Target, an aspartate/glutamate racemase family protein from Bacillaceae: MIEKTYKNIGIVAVTSEGAALCYKNIVSESMKRIGKNIHPEISLHNVSFSDYYQALVNDDYQKIVDILLYSIKKLQLMGADFAIIPANTIHCVFNEIQKMSPIPLLSILETTSKECQLQKYKKVCVLGTIFTMQGKLYKESFEKCGIDLFTPSMEEQEVINSIIMDVLIPGKNNNNSIEKVISIINRVKSSECDAVALACTELPVIINNDNSPLPVLNTTNLLSSAALELAINNK

Starting design, an 85-residue minibinder: GALEDLIDAFGRRVRSDELLEKTVAFIKYLRKNRKFVEKILASDDDEDLEELVEELRRNREGPFRYILDLIVEVFREAKRKRRRR

Here is the predicted structure of the unmutated complex.
Amino acid sequence: MIEKTYKNIGIVAVTSEGAALCYKNIVSESMKRIGKNIHPEISLHNVSFSDYYQALVNDDYQKIVDILLYSIKKLQLMGADFAIIPANTIHCVFNEIQKMSPIPLLSILETTSKECQLQKYKKVCVLGTIFTMQGKLYKESFEKCGIDLFTPSMEEQEVINSIIMDVLIPGKNNNNSIEKVISIINRVKSSECDAVALACTELPVIINNDNSPLPVLNTTNLLSSAALELAINNK
Amino acid sequence: GALEDLIDAFGRRVRSDELLEKTVAFIKYLRKNRKFVEKILASDDDEDLEELVEELRRNREGPFRYILDLIVEVFREAKRKRRRR
Repeated sequence: MIEKTYKNIGIVAVTSEGAALCYKNIVSESMKRIGKNIHPEISLHNVSFSDYYQALVNDDYQKIVDILLYSIKKLQLMGADFAIIPANTIHCVFNEIQKMSPIPLLSILETTSKECQLQKYKKVCVLGTIFTMQGKLYKESFEKCGIDLFTPSMEEQEVINSIIMDVLIPGKNNNNSIEKVISIINRVKSSECDAVALACTELPVIINNDNSPLPVLNTTNLLSSAALELAINNK
Repeated sequence: GALEDLIDAFGRRVRSDELLEKTVAFIKYLRKNRKFVEKILASDDDEDLEELVEELRRNREGPFRYILDLIVEVFREAKRKRRRR
């Protein structure tokens, strides 16, 4: 029987790449913070993507709830003390599954907003695909925490989206993309934004705190860090 | 059917949360336009596909102008498979 030092982390996978990245980030950050090769127990559960995809394309939100709760219950059985869901697509049902979940859940939106509060950022730009930048999810979460969401101009949004979709996702040469994104972040900085949040997995490939004119919030890394913090802080 | 095969082909390309959202929205568009989609898939040339792509590109308020390369790739793959049958 393994003696429990840390809370056990559960990862509910929606897309396999997002979940795998989150898993690797937790382990990597744990080794920096706790010590070599030490990390909390981590469990990951991934239903067949086809089930999730079909539910989404059919607007079967009850099926999405059922799939997510099924994974959470499996993770609980494996010993998870809480779960994270590294995906934005399920936020429309997040409140419902949180009420029904047998273990606590961490939200990628809430962890991002709470980090902004901790850093005392008042005005934050969110970069991602055009659907993310024009969507309501981050706006509502930021408002609950007293944070102004800054939205780039429509032209800037089109540049960011084209870089993600046409350069980064296909894995093409990105030498020119870095300069374009940094130019946009400089304009965002001149609009008195305190930070930029990268709300996708693609932009962090080219933009980080070493080359950005503003502090960078990597939303996937923030979720991973919040999960690690919750697991370690065993009060 | 042909539309369902196309929907599955789109799904095989989805690896990220952001691409999932766009793909789901486009599938709903395809279902509303089933007859036109079937016409594109049945055609030996790409003329109707190219008209669709240009219409989506010109629609500045439409969400699909941002995934045109994916749309072209998946439709052309589906047309090639249909011709082999």

The binder's second helix lies across the site, touching target F49, Y53, L56 and V57 on one side and target T89, T129 and F131 on the other. Its first helix meets target Y53, and its fifth approaches target E158, N161 and D166. Every structure and binding effect here is inferred by computation, not observed. Residues belong to the binder unless marked as the target's.

If S16->N + F64->E were the only difference from the starting design, would binding remain the same?

Prediction: No, it would increase greatly. N16, just before helix 2, brushes target E17 and I169 as well as the serine's neighbors, target T15 and E202. In another loop, F64 has no stable partner, whereas E64 hydrogen-bonds to target N161 and rests against target M165. E18 and E21 gain hydrogen bonds and L19 reaches target I169, while P63 and Y66 each lose a contact. The pair may seat helix 2 better, and this variant becomes the running best.

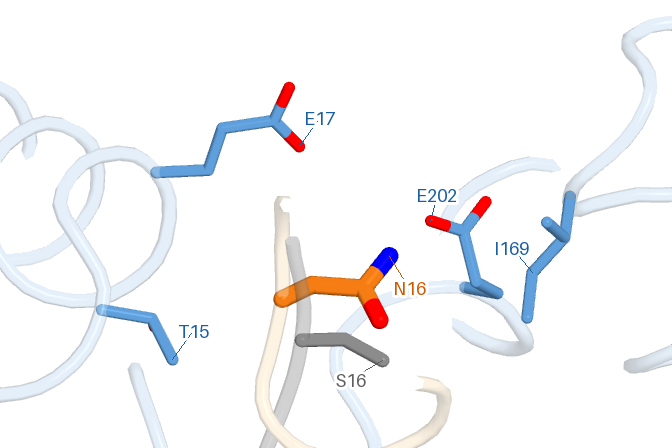
S16->N near target T15, E17, I169 and E202, with the old side chain gray, the new one orange and target residues blue. Dashes in these pictures mark polar contacts in a single prediction; a bond that most other predictions lack is treated as absent in the text.

How does K22->F + R65->E rate as a modification?

Prediction: Neutral, most likely. K22 in helix 2 lies against target F131 and M165, while phenylalanine only grazes the former. Position 65 in helix 5 bonds to target D166 through its backbone, which may explain why the charge reversal is tolerated. New contacts from E64 to target S162 and D166 could offset the lost packing. Neither substitution is retained.

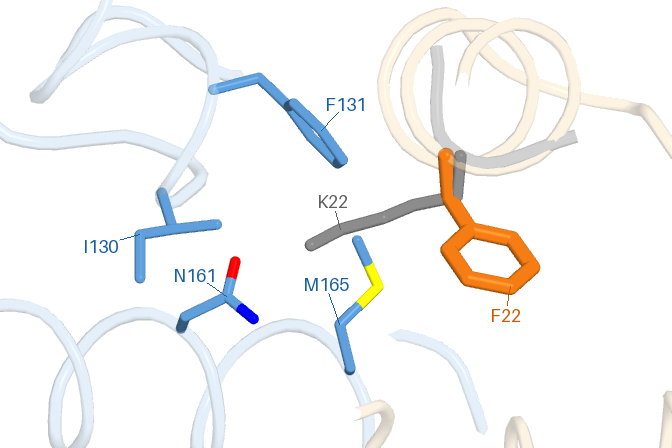
K22->F beside target I130, F131, N161 and M165.

R15->H + N16->H + L19->I + R65->H: keep or toss?

Prediction: Toss; binding worsens. H15 trades arginine's salt bridge to target E17 for a backbone hydrogen bond, and H16 bonds to target E202. I19 and H65 preserve their predecessors' contacts. D17, however, loses its hold on target T89 and its packing against target N88, so the altered loop may unsettle the start of helix 2.

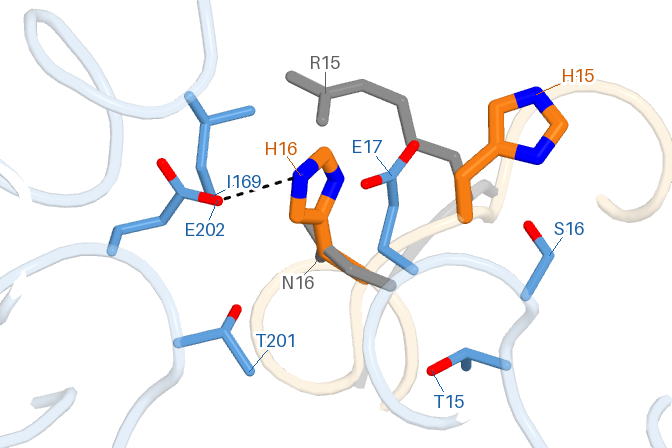
R15->H + N16->H near target T15, E17, I169 and E202.

Should E21->F + I67->W go into the affinity-maturation round?

Prediction: No; it seems to undermine binding. F21 touches target T89 and F131 but cannot make glutamate's hydrogen bond to target T129. In helix 5, W67 gives up isoleucine's contact with target M165 and finds no replacement. E18 also loses its bond to target T201, and R60 its salt bridge to target E158. The bulky rings may fit poorly here.

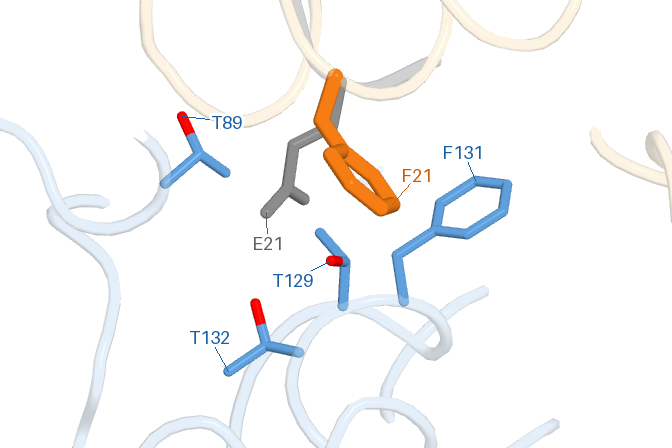
E21->F among target T89, T129, F131 and T132.

Does D8->N + F10->Y + E21->Q + Y66->R raise, lower or preserve binding?

Prediction: It lowers it sharply, and the binder cannot be placed reliably. In the running best, D8 in helix 1 bonds to target Q54, F10 skims target Y53, E21 bonds to target T129, and Y66 lies against target I169 and P170. Two acids are neutralized and a charge faces a nonpolar patch, but the cause cannot be singled out.

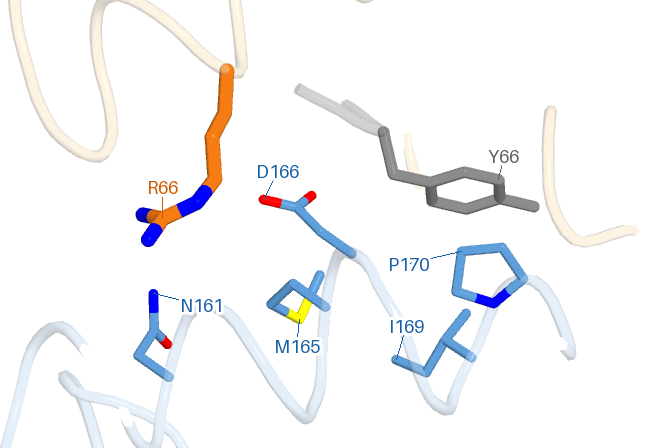
Y66->R laid onto the earlier design's pose, near target D166, I169 and P170.

For the F10->Y + E18->Q variant, which way does binding move, if at all?

Prediction: Steeply downward. Position 10 makes only glancing contact with target Y53 either way. E18, early in helix 2, touches target T129 and C200 and bonds to the backbone of target T201; Q18 keeps only the first contact. D17 and L20 lose packing too. A carboxylate may suit this backbone pocket better than an amide, though Y10 could contribute.

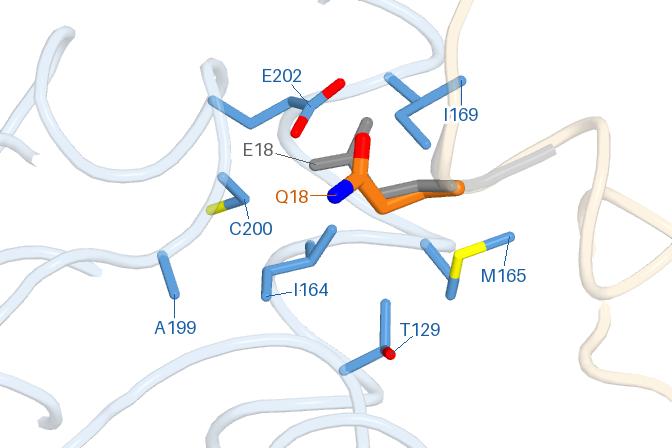
E18->Q near target T129, C200 and E202.

If L19->F + E64->Q were the only difference from the running best, would binding remain the same?

Prediction: No, it would decrease greatly. F19 in helix 2 keeps leucine's contact with target I169 and extends to target M165, while Q64 loses its hold on target N161 and M165. R65 gains a salt bridge to target E158, but the backbone bonds from R65 and Y66 to target D166 disappear, as does E21's bond to target T129. The larger ring, the lost charge or both may shift helix 5.

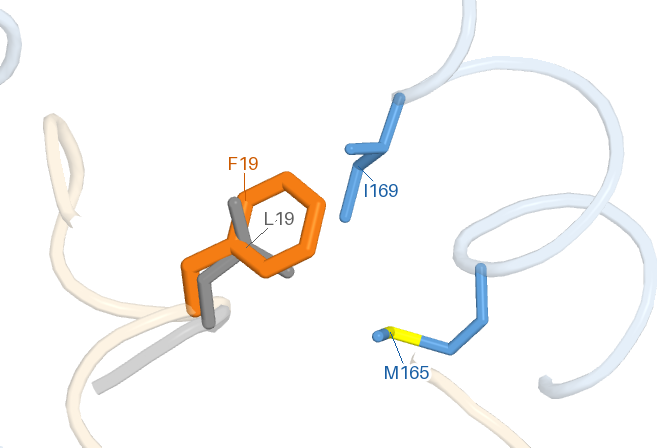
L19->F beside target M165 and I169.

How does G11->L + R15->D + E21->M + E64->F rate as a modification?

Prediction: Very harmful, most likely, with no dependable bound arrangement. G11 bonds through its backbone to target Y53, where leucine may lack room. D15 would put an acid near target E17, arginine's former partner. M21 and F64 cannot supply the glutamates' hydrogen bonds to target T129 and N161. Any of these could matter.

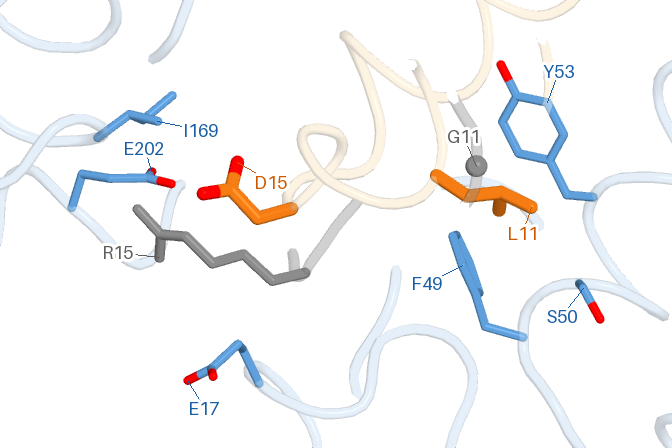
G11->L + R15->D near target E17, F49, Y53 and I169.

L19->D + Y66->L: keep or toss?

Prediction: Toss; binding worsens severely, and the binder's position is uncertain. Both original residues cover target I169, and Y66 also covers target P170. Aspartate is a poor partner for such a greasy surface, and leucine may not match tyrosine's reach.

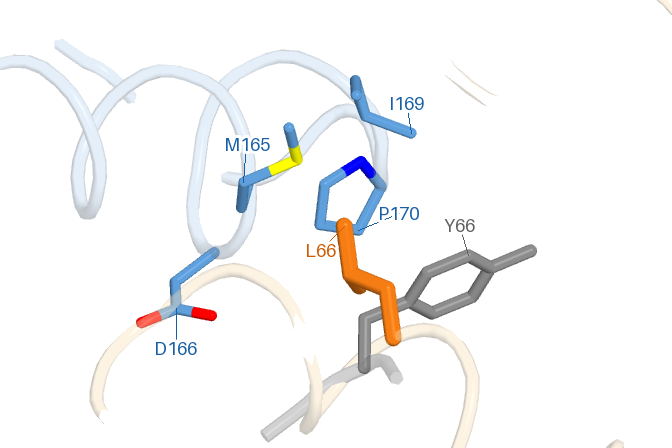
Y66->L near target M165, D166, I169 and P170.

Should D17->E + L19->A + E64->D + Y66->K go into the affinity-maturation round?

Prediction: No; it seems to undermine binding badly, leaving no convincing complex. D17 nestles against target A87, N88 and T89, bonding to the last two. Lengthening it and shortening E64 preserves charge but may misplace both carboxylates. A19 and K66 would also offer less nonpolar cover for target I169.

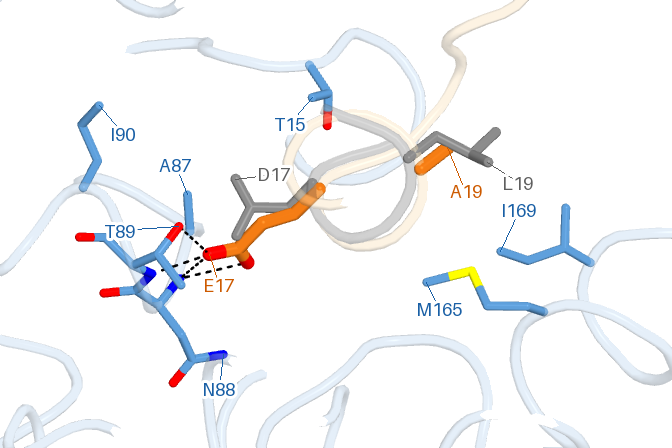
D17->E + L19->A near target A87, N88, T89 and I169.

Does R15->K + A25->F + L52->F + R65->E raise, lower or preserve binding?

Prediction: It raises it. K15 still touches target E17, with a backbone hydrogen bond replacing the salt bridge, so that bridge looks dispensable. F25 in helix 2 meets target F131 as alanine does, but offers an aromatic face. Position 52 in helix 4 makes no lasting target contact either way, and E65 keeps the backbone bond to target D166. The contacts do not clearly explain the gain. All four enter the running best.

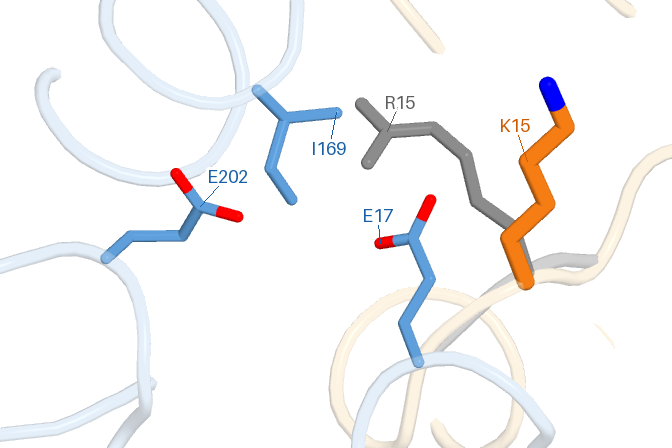
R15->K near target E17, I169 and E202.

For the T23->V + I27->V variant, which way does binding move, if at all?

Prediction: Upward. Both helix 2 positions keep their partners, target Y53 for 23 and target V57 for 27. V23 replaces a hydroxyl with a methyl, and V27 is one carbon smaller. V24 now reaches target Y53 as L20 leaves it, and K28 leans on target V57, suggesting a snugger fit against this nonpolar ridge. Both valines join the running best.

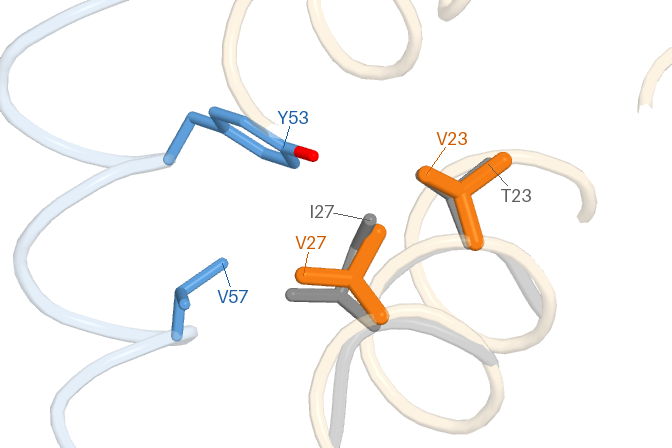
T23->V + I27->V beside target Y53 and V57.

If N16->R + E21->H were the only difference from the running best, would binding remain the same?

Prediction: No, it would decrease. R16 forms salt bridges with target E17 and E202 and bonds to target T201, where asparagine makes only light contacts nearby. H21 moves its hydrogen bond from target T129 to target T89, however, and K22 and F25 both leave target F131. These losses may outweigh the new charge pairs.

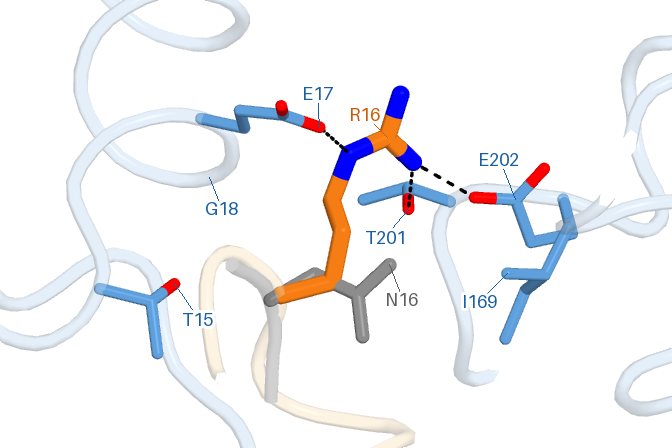
N16->R near target T15, E17, T201 and E202.

How does L20->I + E65->Q rate as a modification?

Prediction: Neutral, most likely. I20 in helix 2 keeps leucine's contacts with target T15, F49 and T89 but misses target L56. Q65 retains the backbone bond to target D166. Y66 gains target M165, while E21 loses its bond to target T129, so that bond alone seems not to be decisive. The running best stands.

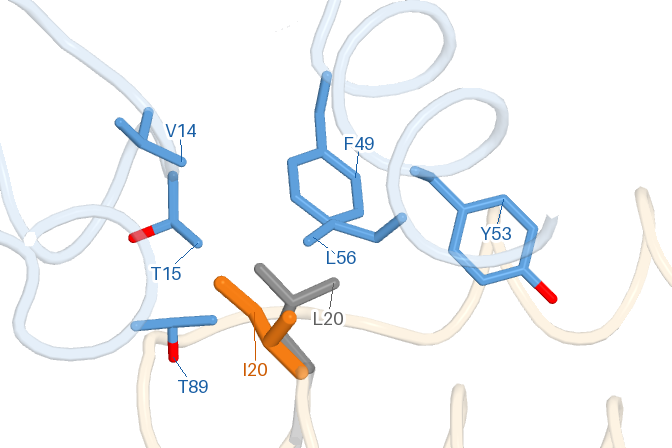
L20->I among target T15, F49, L56 and T89.

V24->A + V27->D + K28->V + R31->T: keep or toss?

Prediction: Toss; binding falls drastically, and no trustworthy placement emerges. All four original helix 2 residues touch target V57. K28 also forms a salt bridge with target D59, and R31 bonds to target N58 and the backbone of target V57. The substitutions shrink the nonpolar surface, add an acid to it and remove both long basic side chains, plausibly dismantling this end of the interface.

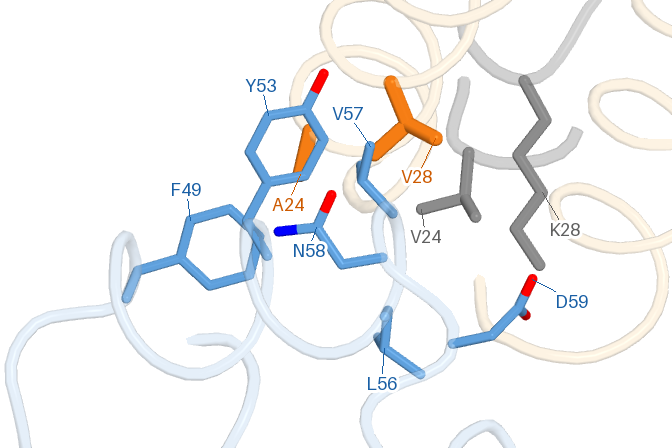
V24->A + K28->V laid onto the earlier design's pose, near target Y53, L56, V57 and D59.

The best design overall carries R15->K + S16->N + T23->V + A25->F + I27->V + L52->F + F64->E + R65->E. It has a confidently modelled interface and is predicted to bind far better than the start.

Final design: GALEDLIDAFGRRVKNDELLEKVVFFVKYLRKNRKFVEKILASDDDEDLEEFVEELRRNREGPEEYILDLIVEVFREAKRKRRRR

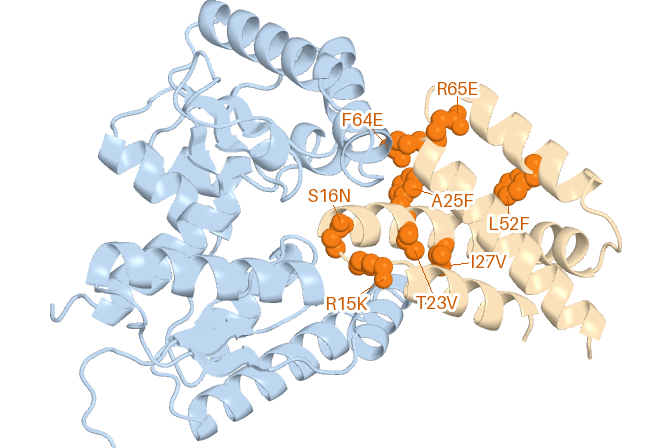
The whole final complex, with the target pale blue, the binder pale orange and side chains that differ from the start as orange spheres.

No variant isolates a single substitution, so these preferences are inferences. The predictions favor an interface carried by helix 2, with acidic D17 at target N88 and T89, E18 at target T201, and E21 near target T129. They favor aliphatic side chains at 20, 23, 24 and 27 against target F49, Y53, L56 and V57, flanked by basic K28 and R31 at target D59 and N58.

On the other side, they favor L19 and Y66 over target I169, and E64 and I67 against target M165, with E64 bonding to target N161. Position 65 binds through its backbone and appears tolerant, while F25 at target F131 accompanies a predicted gain.

The predictions argue against neutralizing or resizing the interface acids, putting charges on the nonpolar patches, and adding bulk at 11, 19 or 67. Extra salt bridges offer no assurance of a predicted gain when other contacts are lost.